# Binder mutations at the interface with CopC

The target is copper resistance protein CopC from Neokomagataea.

Target sequence: MRTKIAILAASFVALSAAPSVQAHAKLLTETPAINASGTAPAQITLNFSEKLVPAFSRVMLKMVSMPGMDMPTPQDVTVKSSVSADGKSLVAVPAEALDAGKYVVEYRAVSVDTHTVKGTYMFTVQ

Starting binder sequence: GIEVFDNDEDINDLVDKYEDELEEVEGYYFPNSEYYIHAVANTDEGILILFFNKDGKAIALLIR

Folding the sequences together gives this model.
């Protein structure tokens, strides 16, 4: 009458089945918007669907042209990258006001669900 | 040896340096650990392992 217990004890082998992780951090909105043209922004903000790991996430900014001149190679623009208090936004603050030109935003966002999302987009300062 | 990094700026520099060598690992939460493994790299300086927790805190180990 007590033999059923021994069978159940053998079935708890640590099944570390990979969780079915379907969601990645998705870029929801950005300012300046993709391909926007306008005045120089004070900062660049990328809003994501998930909390980020600050140490694994960053935004870089590069200038690819000035009025009347394309750059031979993209030029790094010094920014300070940080993650917002709610953990869902990457913010890049340029060290100096941005000159007129075309800029590429390059980002790497790592969510707390351990997945990396990378992307690039452009905006223009008039 | 084992070198431990817990400063976000230093870890970010390691991630940028080894971005092409880092391979993401499907994270498991172990019952007695607050940290998940994010990625592992074999580098010319050793094995780099990136860890994080649910609060977004990160640690990196470089194992020579």
């Amino acid at each position: 009458m007590r033999t059923k217990i021994a069978i159940l004890a053998a079935s708890f082998v640590a099944l570390s089945a990979a969780p079915s992780v379907q969601a990645h951090a998705k870029l929801l909105t950005e300012t300046p918007a993709i391909n926007a043209s306008g005045t120089a922004p004070a900062q660049i903000t990328l809003n994501f669907s998930e909390k980020l790991v600050p140490a694994f996430s960053r935004v870089m900014l590069k200038m690819v042209s000035m009025p009347g001149m394309d750059m031979p190679t993209p030029q790094d623009v010094t920014v300070k990258s940080s993650v917002s208090a709610d953990g869902k936004s990457l913010v890049a603050v340029p060290a100096e006001a941005l000159d007129a030109g075309k800029y590429v935003v390059e980002y790497r966002a790592v969510s707390v669900d351990t997945h990396t999302v990378k992307g690039t987009y452009m905006f223009t300062v008039q | 040896g084992i070198e431990v990094f817990d400063n976000d700026e230093d870890i970010n520099d390691l991630v940028d340096k080894y971005e092409d060598e880092l391979e993401e690992v499907e994270g498991y939460y172990f019952p007695n650990s607050e940290y998940y493994i994010h990625a592992v790299a074999n580098t010319d300086e050793g094995i780099l392992i990136l860890f994080f927790n649910k609060d977004g805190k990160a640690i990196a180990l470089l194992i020579r």

All structures and binding effects described here are computed, not measured.

## 1. Binder position 54

Computed for glutamate in place of Lys54: essentially unaltered binding to the target. Both loop side chains only graze target Val112, and glutamate also brushes target Lys51. The position is probably too peripheral for a charge reversal to matter, and the starting design remains the template.

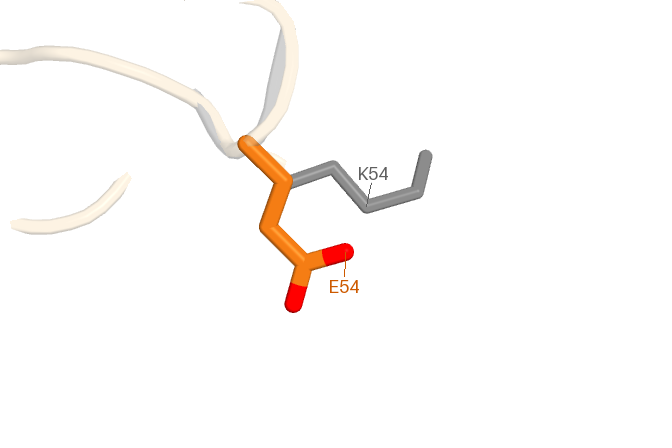
Glutamate (orange) in place of binder Lys54 (gray), with no target residue (blue elsewhere) near enough to be drawn. Here and below, any dashes link polar atoms that lie close in one sampled model; some don't hold up in repeat predictions, and the text doesn't count them.

## 2. Binder position 50

Glutamine in place of Leu50 merits attention because it is predicted to impair binding. Either strand residue rests against target Phe56, but a polar amide is likely a poorer partner for that aromatic ring than a hydrocarbon side chain. The template keeps leucine.

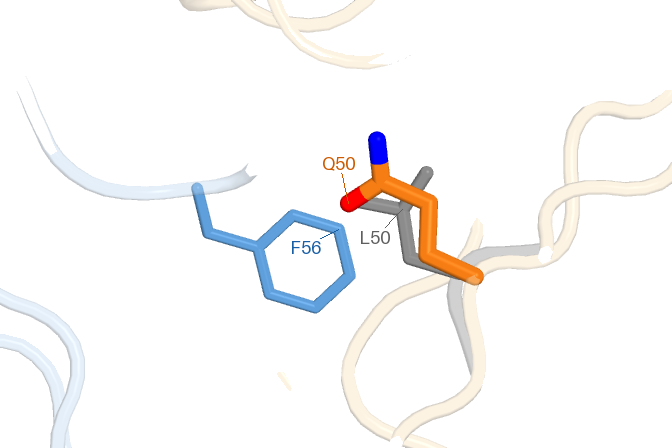
Glutamine in place of binder Leu50, beside target Phe56.

## 3. Binder position 52

With histidine in place of Phe52, the modelled complex is more stable. Histidine preserves this strand position's packing against target Val53, Phe56, Val112 and Thr114, and adds a hydrogen bond to that threonine. The smaller, partly polar ring may fit better where hydrophobic surface meets a hydroxyl group. This candidate becomes the template.

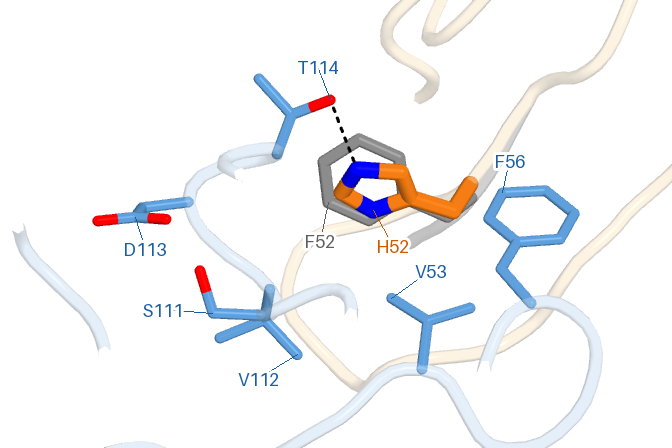
Histidine in place of binder Phe52, among target Val53, Phe56, Val112 and Thr114.

## 4. Binder positions 8, 16 and 38

For glutamate in place of Asp8, asparagine in place of Asp16 and methionine in place of His38, the calculation gives weaker binding. Binder Asn16 trades salt bridges with target Arg58 and Arg108 for a hydrogen bond to the latter. Binder Met38 still meets target Phe56 and Val110 but lacks histidine's hydrogen bonds to target Thr114. Either loss could outweigh the added packing of binder Glu8 against target Pro54. The template stands.

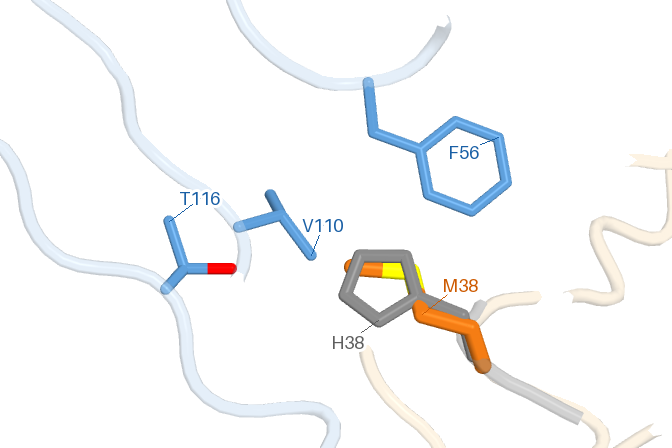
Methionine in place of binder His38, with target Phe56, Val110 and Thr116.

## 5. Binder positions 12, 19 and 55

Aspartate in place of both Asn12 and Glu19, with tyrosine in place of Asp55, is notable because it greatly impairs predicted binding. Binder residue 12 loses its hydrogen bonds to the backbone of target Ala55 and Ser57, plausibly because aspartate lacks the amide donor. The shorter binder Asp19 bridges to target Arg108 but no longer to Arg58 or Lys118. The backbone hydrogen bond from binder residue 55 to target Lys51 also disappears. None of these mutations is kept.

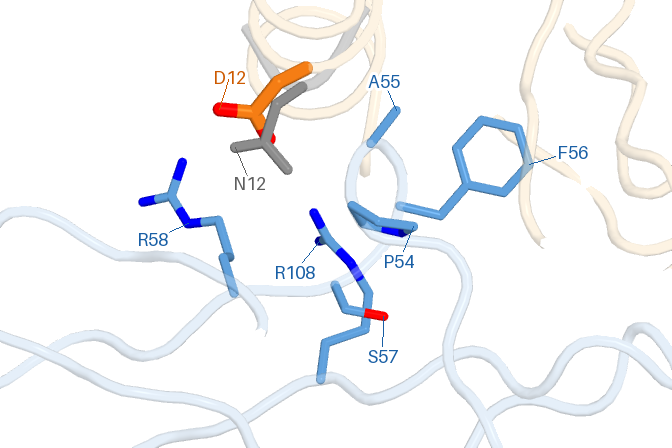
Aspartate in place of binder Asn12, near target Ala55, Ser57 and Arg58.

## 6. Binder position 52

With leucine in place of His52, the complex is predicted to be about equally stable. Leucine retains only the packing against target Val53 and Phe56, and binder His38 loses its hydrogen bonds to target Thr114. New contacts may compensate, including a salt bridge from binder Glu9 to target Lys80. A hydrogen bond from position 52 thus appears dispensable, although the template retains histidine.

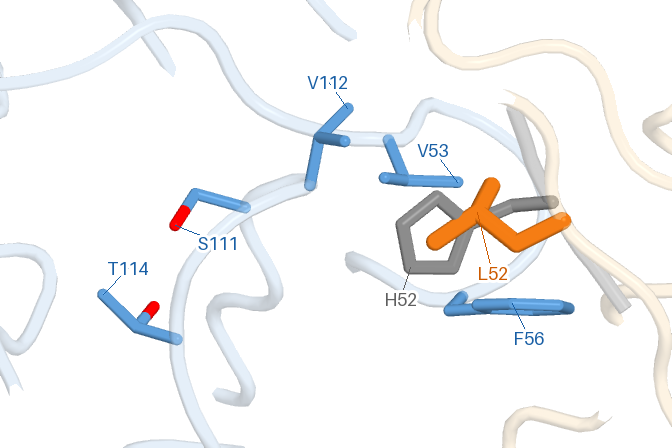
Leucine in place of binder His52, with target Val53, Phe56, Val112 and Thr114.

## 7. Binder positions 36 and 54

Computed for arginine in place of Tyr36 and glutamate in place of Lys54: tighter binding. Whereas tyrosine has no lasting contact, the long arginine side chain hydrogen-bonds to the backbone of target Asp113 and lies against target Thr114. Since the glutamate alone changes little in candidate 1, arginine is the likelier contributor. Both mutations enter the template.

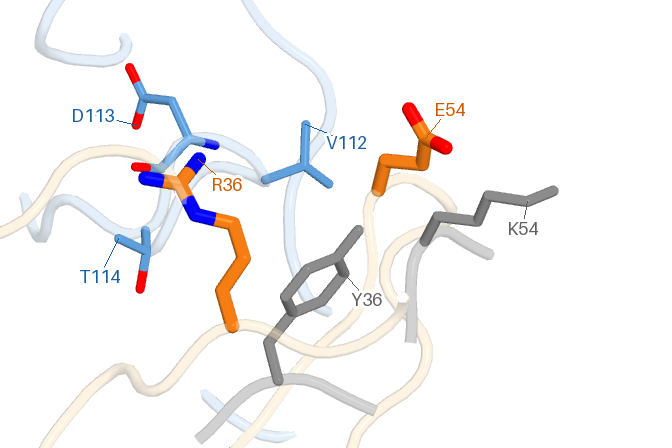
Arginine and glutamate in place of binder Tyr36 and Lys54, with target Val112, Asp113 and Thr114.

## 8. Binder position 11

Methionine in place of Ile11 is informative because it hardly moves predicted binding. Both side chains reach from the helix to target Ala55 and Phe56, suggesting that this patch accepts branched and unbranched hydrophobic groups. The template keeps isoleucine.

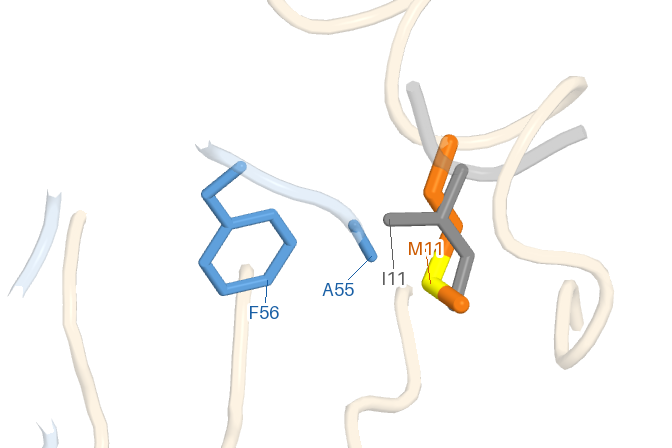
Methionine in place of binder Ile11, beside target Ala55 and Phe56.

## 9. Binder positions 26 and 30

With proline in place of Glu26 and leucine in place of Phe30, the modelled complex is about as stable as before. Proline only skims target His115, and neither side chain at binder position 30 engages the target consistently. These loop sites seem tolerant, and the template is unchanged.

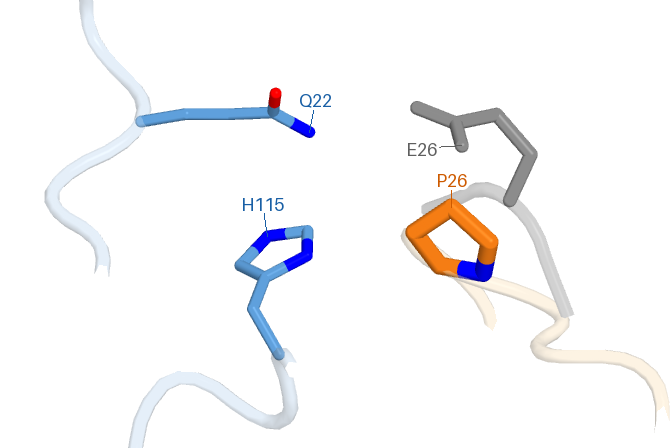
Proline in place of binder Glu26, near target Gln22 and His115.

## 10. Binder positions 15 and 36

For leucine in place of Val15 and lysine in place of Arg36, the prediction is weaker binding. Leucine preserves valine's contacts with target Phe56 and Arg108. Lysine keeps the positive charge but loses the hydrogen bond to target Asp113 and the packing against target Thr114. Charge alone may therefore not replace arginine, though leucine's extra bulk could also contribute. Neither mutation is adopted.

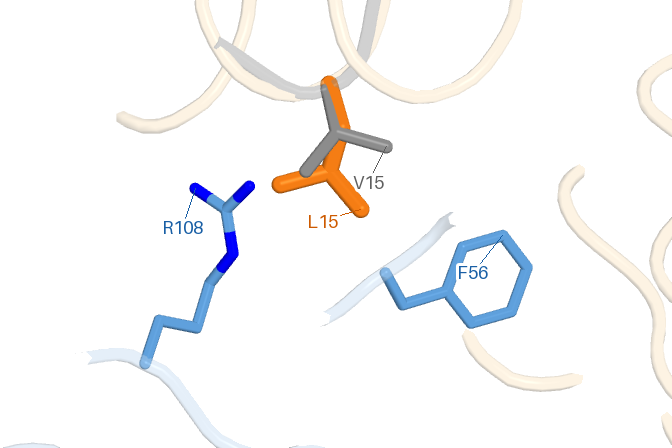
Leucine in place of binder Val15, with target Phe56 and Arg108.

## 11. Binder position 24

Glutamine in place of Glu24 is of interest because it leaves computed binding much the same. The amide still hydrogen-bonds to target Thr116, while the backbone partner shifts from that residue to target Thr114. Hydrogen bonding may matter more than charge in this loop. The template keeps glutamate.

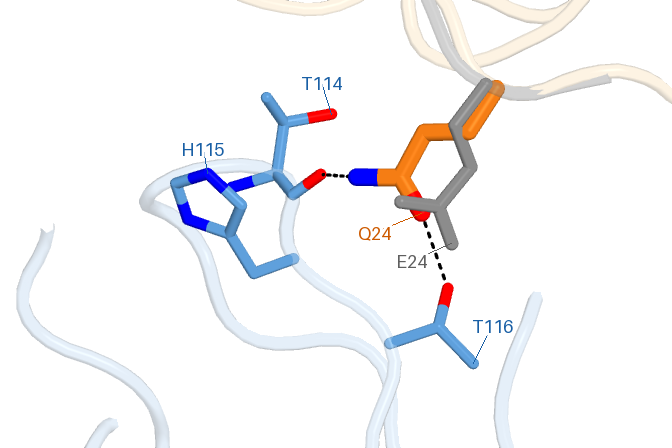
Glutamine in place of binder Glu24, alongside target Thr114, His115 and Thr116.

## 12. Binder positions 28, 36 and 50

With phenylalanine in place of each of Tyr28, Arg36 and Leu50, the predicted complex is less stable. Binder position 28 still lacks a persistent contact, and position 50 still meets target Phe56. Binder Phe36 gives up arginine's contacts with target Asp113 and Thr114, a plausible cause that this combination does not isolate. The template stands.

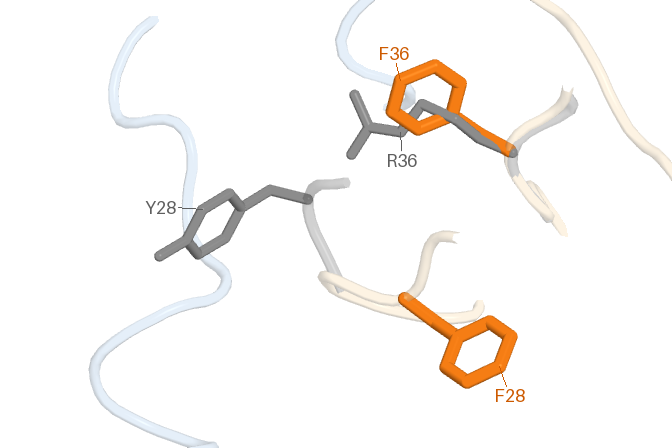
Phenylalanine in place of binder Tyr28 and Arg36, with no target residue close enough to show.

## 13. Binder positions 38, 42 and 56

Computed for tyrosine in place of His38, aspartate in place of Asn42 and alanine in place of Gly56: weaker binding. Tyrosine still covers target Phe56 and Val110 but hydrogen-bonds to target Thr116 instead of Thr114. Next to the new alanine, the backbone of binder Asp55 loses its hydrogen bond to target Lys51. Either change could be responsible, whereas binder position 42 stays out of the interface. The candidate is set aside.

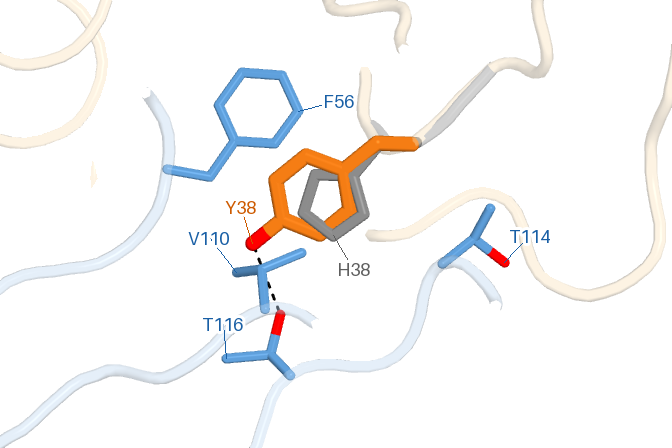
Tyrosine in place of binder His38, with target Phe56, Val110, Thr114 and Thr116.

## 14. Binder positions 54 and 56

Isoleucine in place of Glu54, with leucine in place of Gly56, deserves a look because it is expected to impair binding. Leucine gains packing against target Val112, yet binder His52 loses its contacts with target Thr114 and binder Asp55 its hydrogen bond to target Lys51. As in candidate 13, a side chain at the glycine position may displace its neighbours. The template is retained.

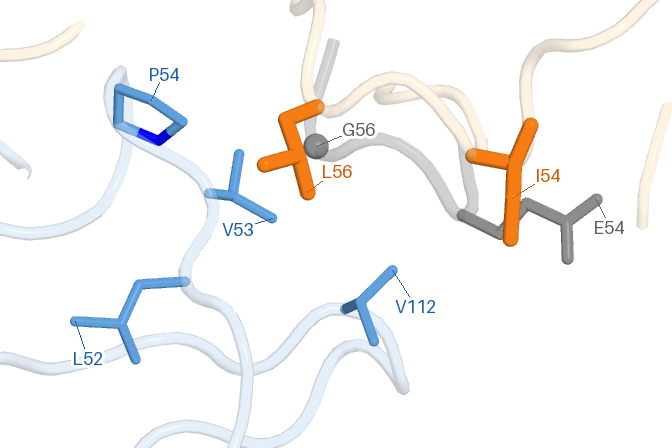
Isoleucine and leucine in place of binder Glu54 and Gly56, near target Leu52, Val53, Pro54 and Val112.

## 15. Binder positions 10, 16 and 37

With glutamate in place of Asp10, histidine in place of Asp16 and leucine in place of Ile37, the modelled complex is more stable. Binder position 16 exchanges salt bridges with target Arg58 and Arg108 for packing against target Arg58 and Met60. Nearby, binder Asn12 gains hydrogen bonds to target Arg58 and the backbone of target Pro54. The ring may help seat the helix, but indirect effects of the other mutations, which make little or no contact, cannot be excluded. All three join the template.

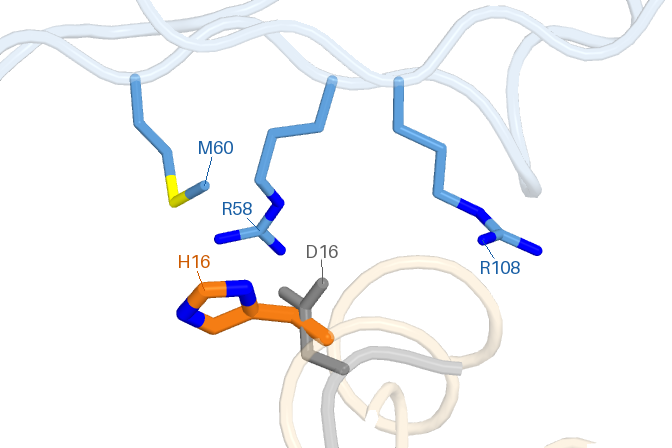
Histidine in place of binder Asp16, with target Arg58, Met60 and Arg108.

## 16. Binder positions 16 and 36

For valine in place of His16 and leucine in place of Arg36, the calculation gives much weaker binding. The shorter valine meets target Arg58 but not Met60, and binder Asn12 loses its newly gained hydrogen bonds. Binder Arg36 only grazes the target in this template, as does leucine, so the contacts point tentatively to the helix mutation. The template is unchanged.

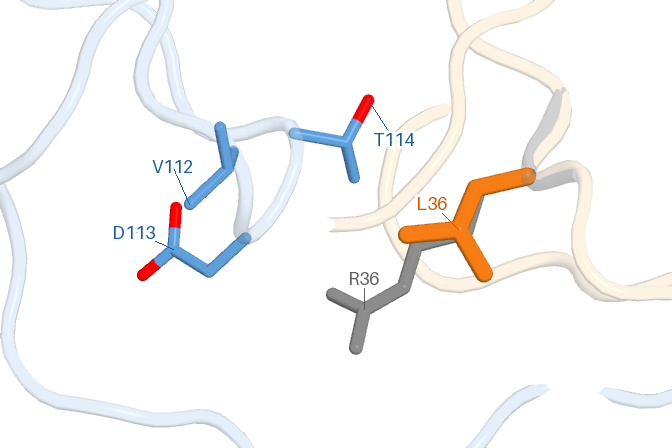
Leucine in place of binder Arg36, near target Val112, Asp113 and Thr114.

## 17. Binder positions 12 and 52

Serine in place of Asn12, with phenylalanine in place of His52, is instructive because it sharply reduces predicted binding. Serine is apparently too short to sustain the hydrogen bonds to target Pro54, Ala55, Ser57 and Arg58, and binder Asp13 loses its salt bridge to that arginine. Phenylalanine reverses the mutation of candidate 3, removing a hydrogen bond to target Thr114. Both probably contribute, and neither is kept.

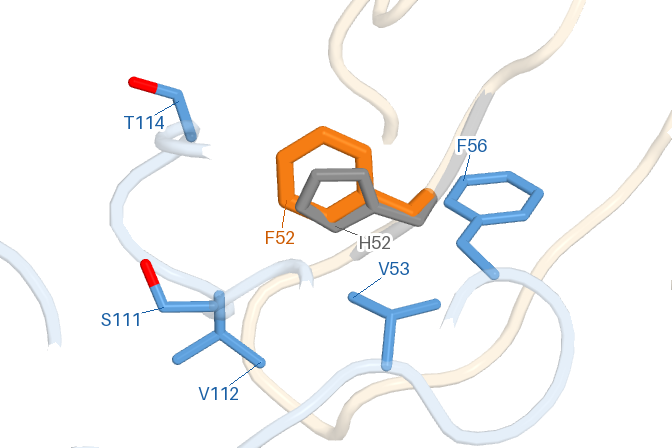
Phenylalanine in place of binder His52, among target Val53, Phe56, Val112 and Thr114.

## The resulting design and the preferences of CopC

Candidate 15 is the best design overall and is predicted to bind far better than the starting binder. It carries forward Glu10, His16, Arg36, Leu37, His52 and Glu54, and its interface is modelled with confidence.

Final binder sequence: GIEVFDNDEEINDLVHKYEDELEEVEGYYFPNSEYRLHAVANTDEGILILFHNEDGKAIALLIR

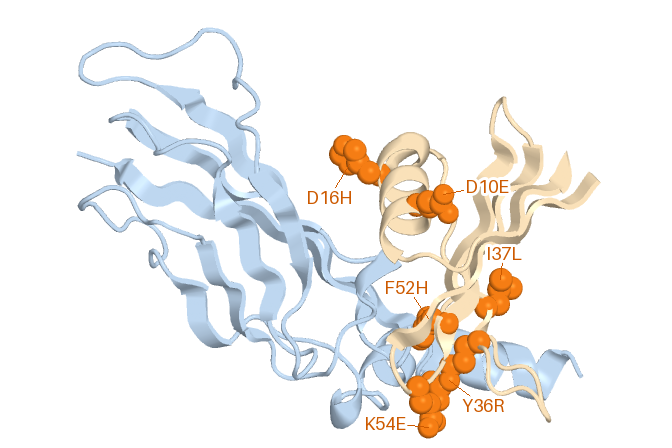
The final complex, with the target pale blue, the binder pale orange and mutated side chains as orange spheres.

The predictions favor a binder that surrounds target Phe56 with hydrophobic side chains, here binder Ile11, Val15, Leu50 and Ala58, with methionine tolerated at position 11. Beside this patch, binder His38 and His52 combine packing with hydrogen bonds to target Thr114. At binder position 52, leucine serves about as well and phenylalanine less well.

On the binder helix, the favored arrangement has Asn12 bonding to the target backbone, His16 lying against target Arg58 and Met60, and acidic residues at positions 9, 13 and 19 pairing with target Lys80, Arg58 and Lys118, respectively. A hydrogen-bonding side chain suits binder position 24, opposite target Thr116. Arginine is favored at binder position 36, although its direct contacts fade in the final model.

The predictions argue against polar glutamine at binder position 50. They also caution against removing the amide of binder Asn12, replacing binder His38 or Arg36, and enlarging binder Gly56, although these warnings rest on candidates with several mutations at once.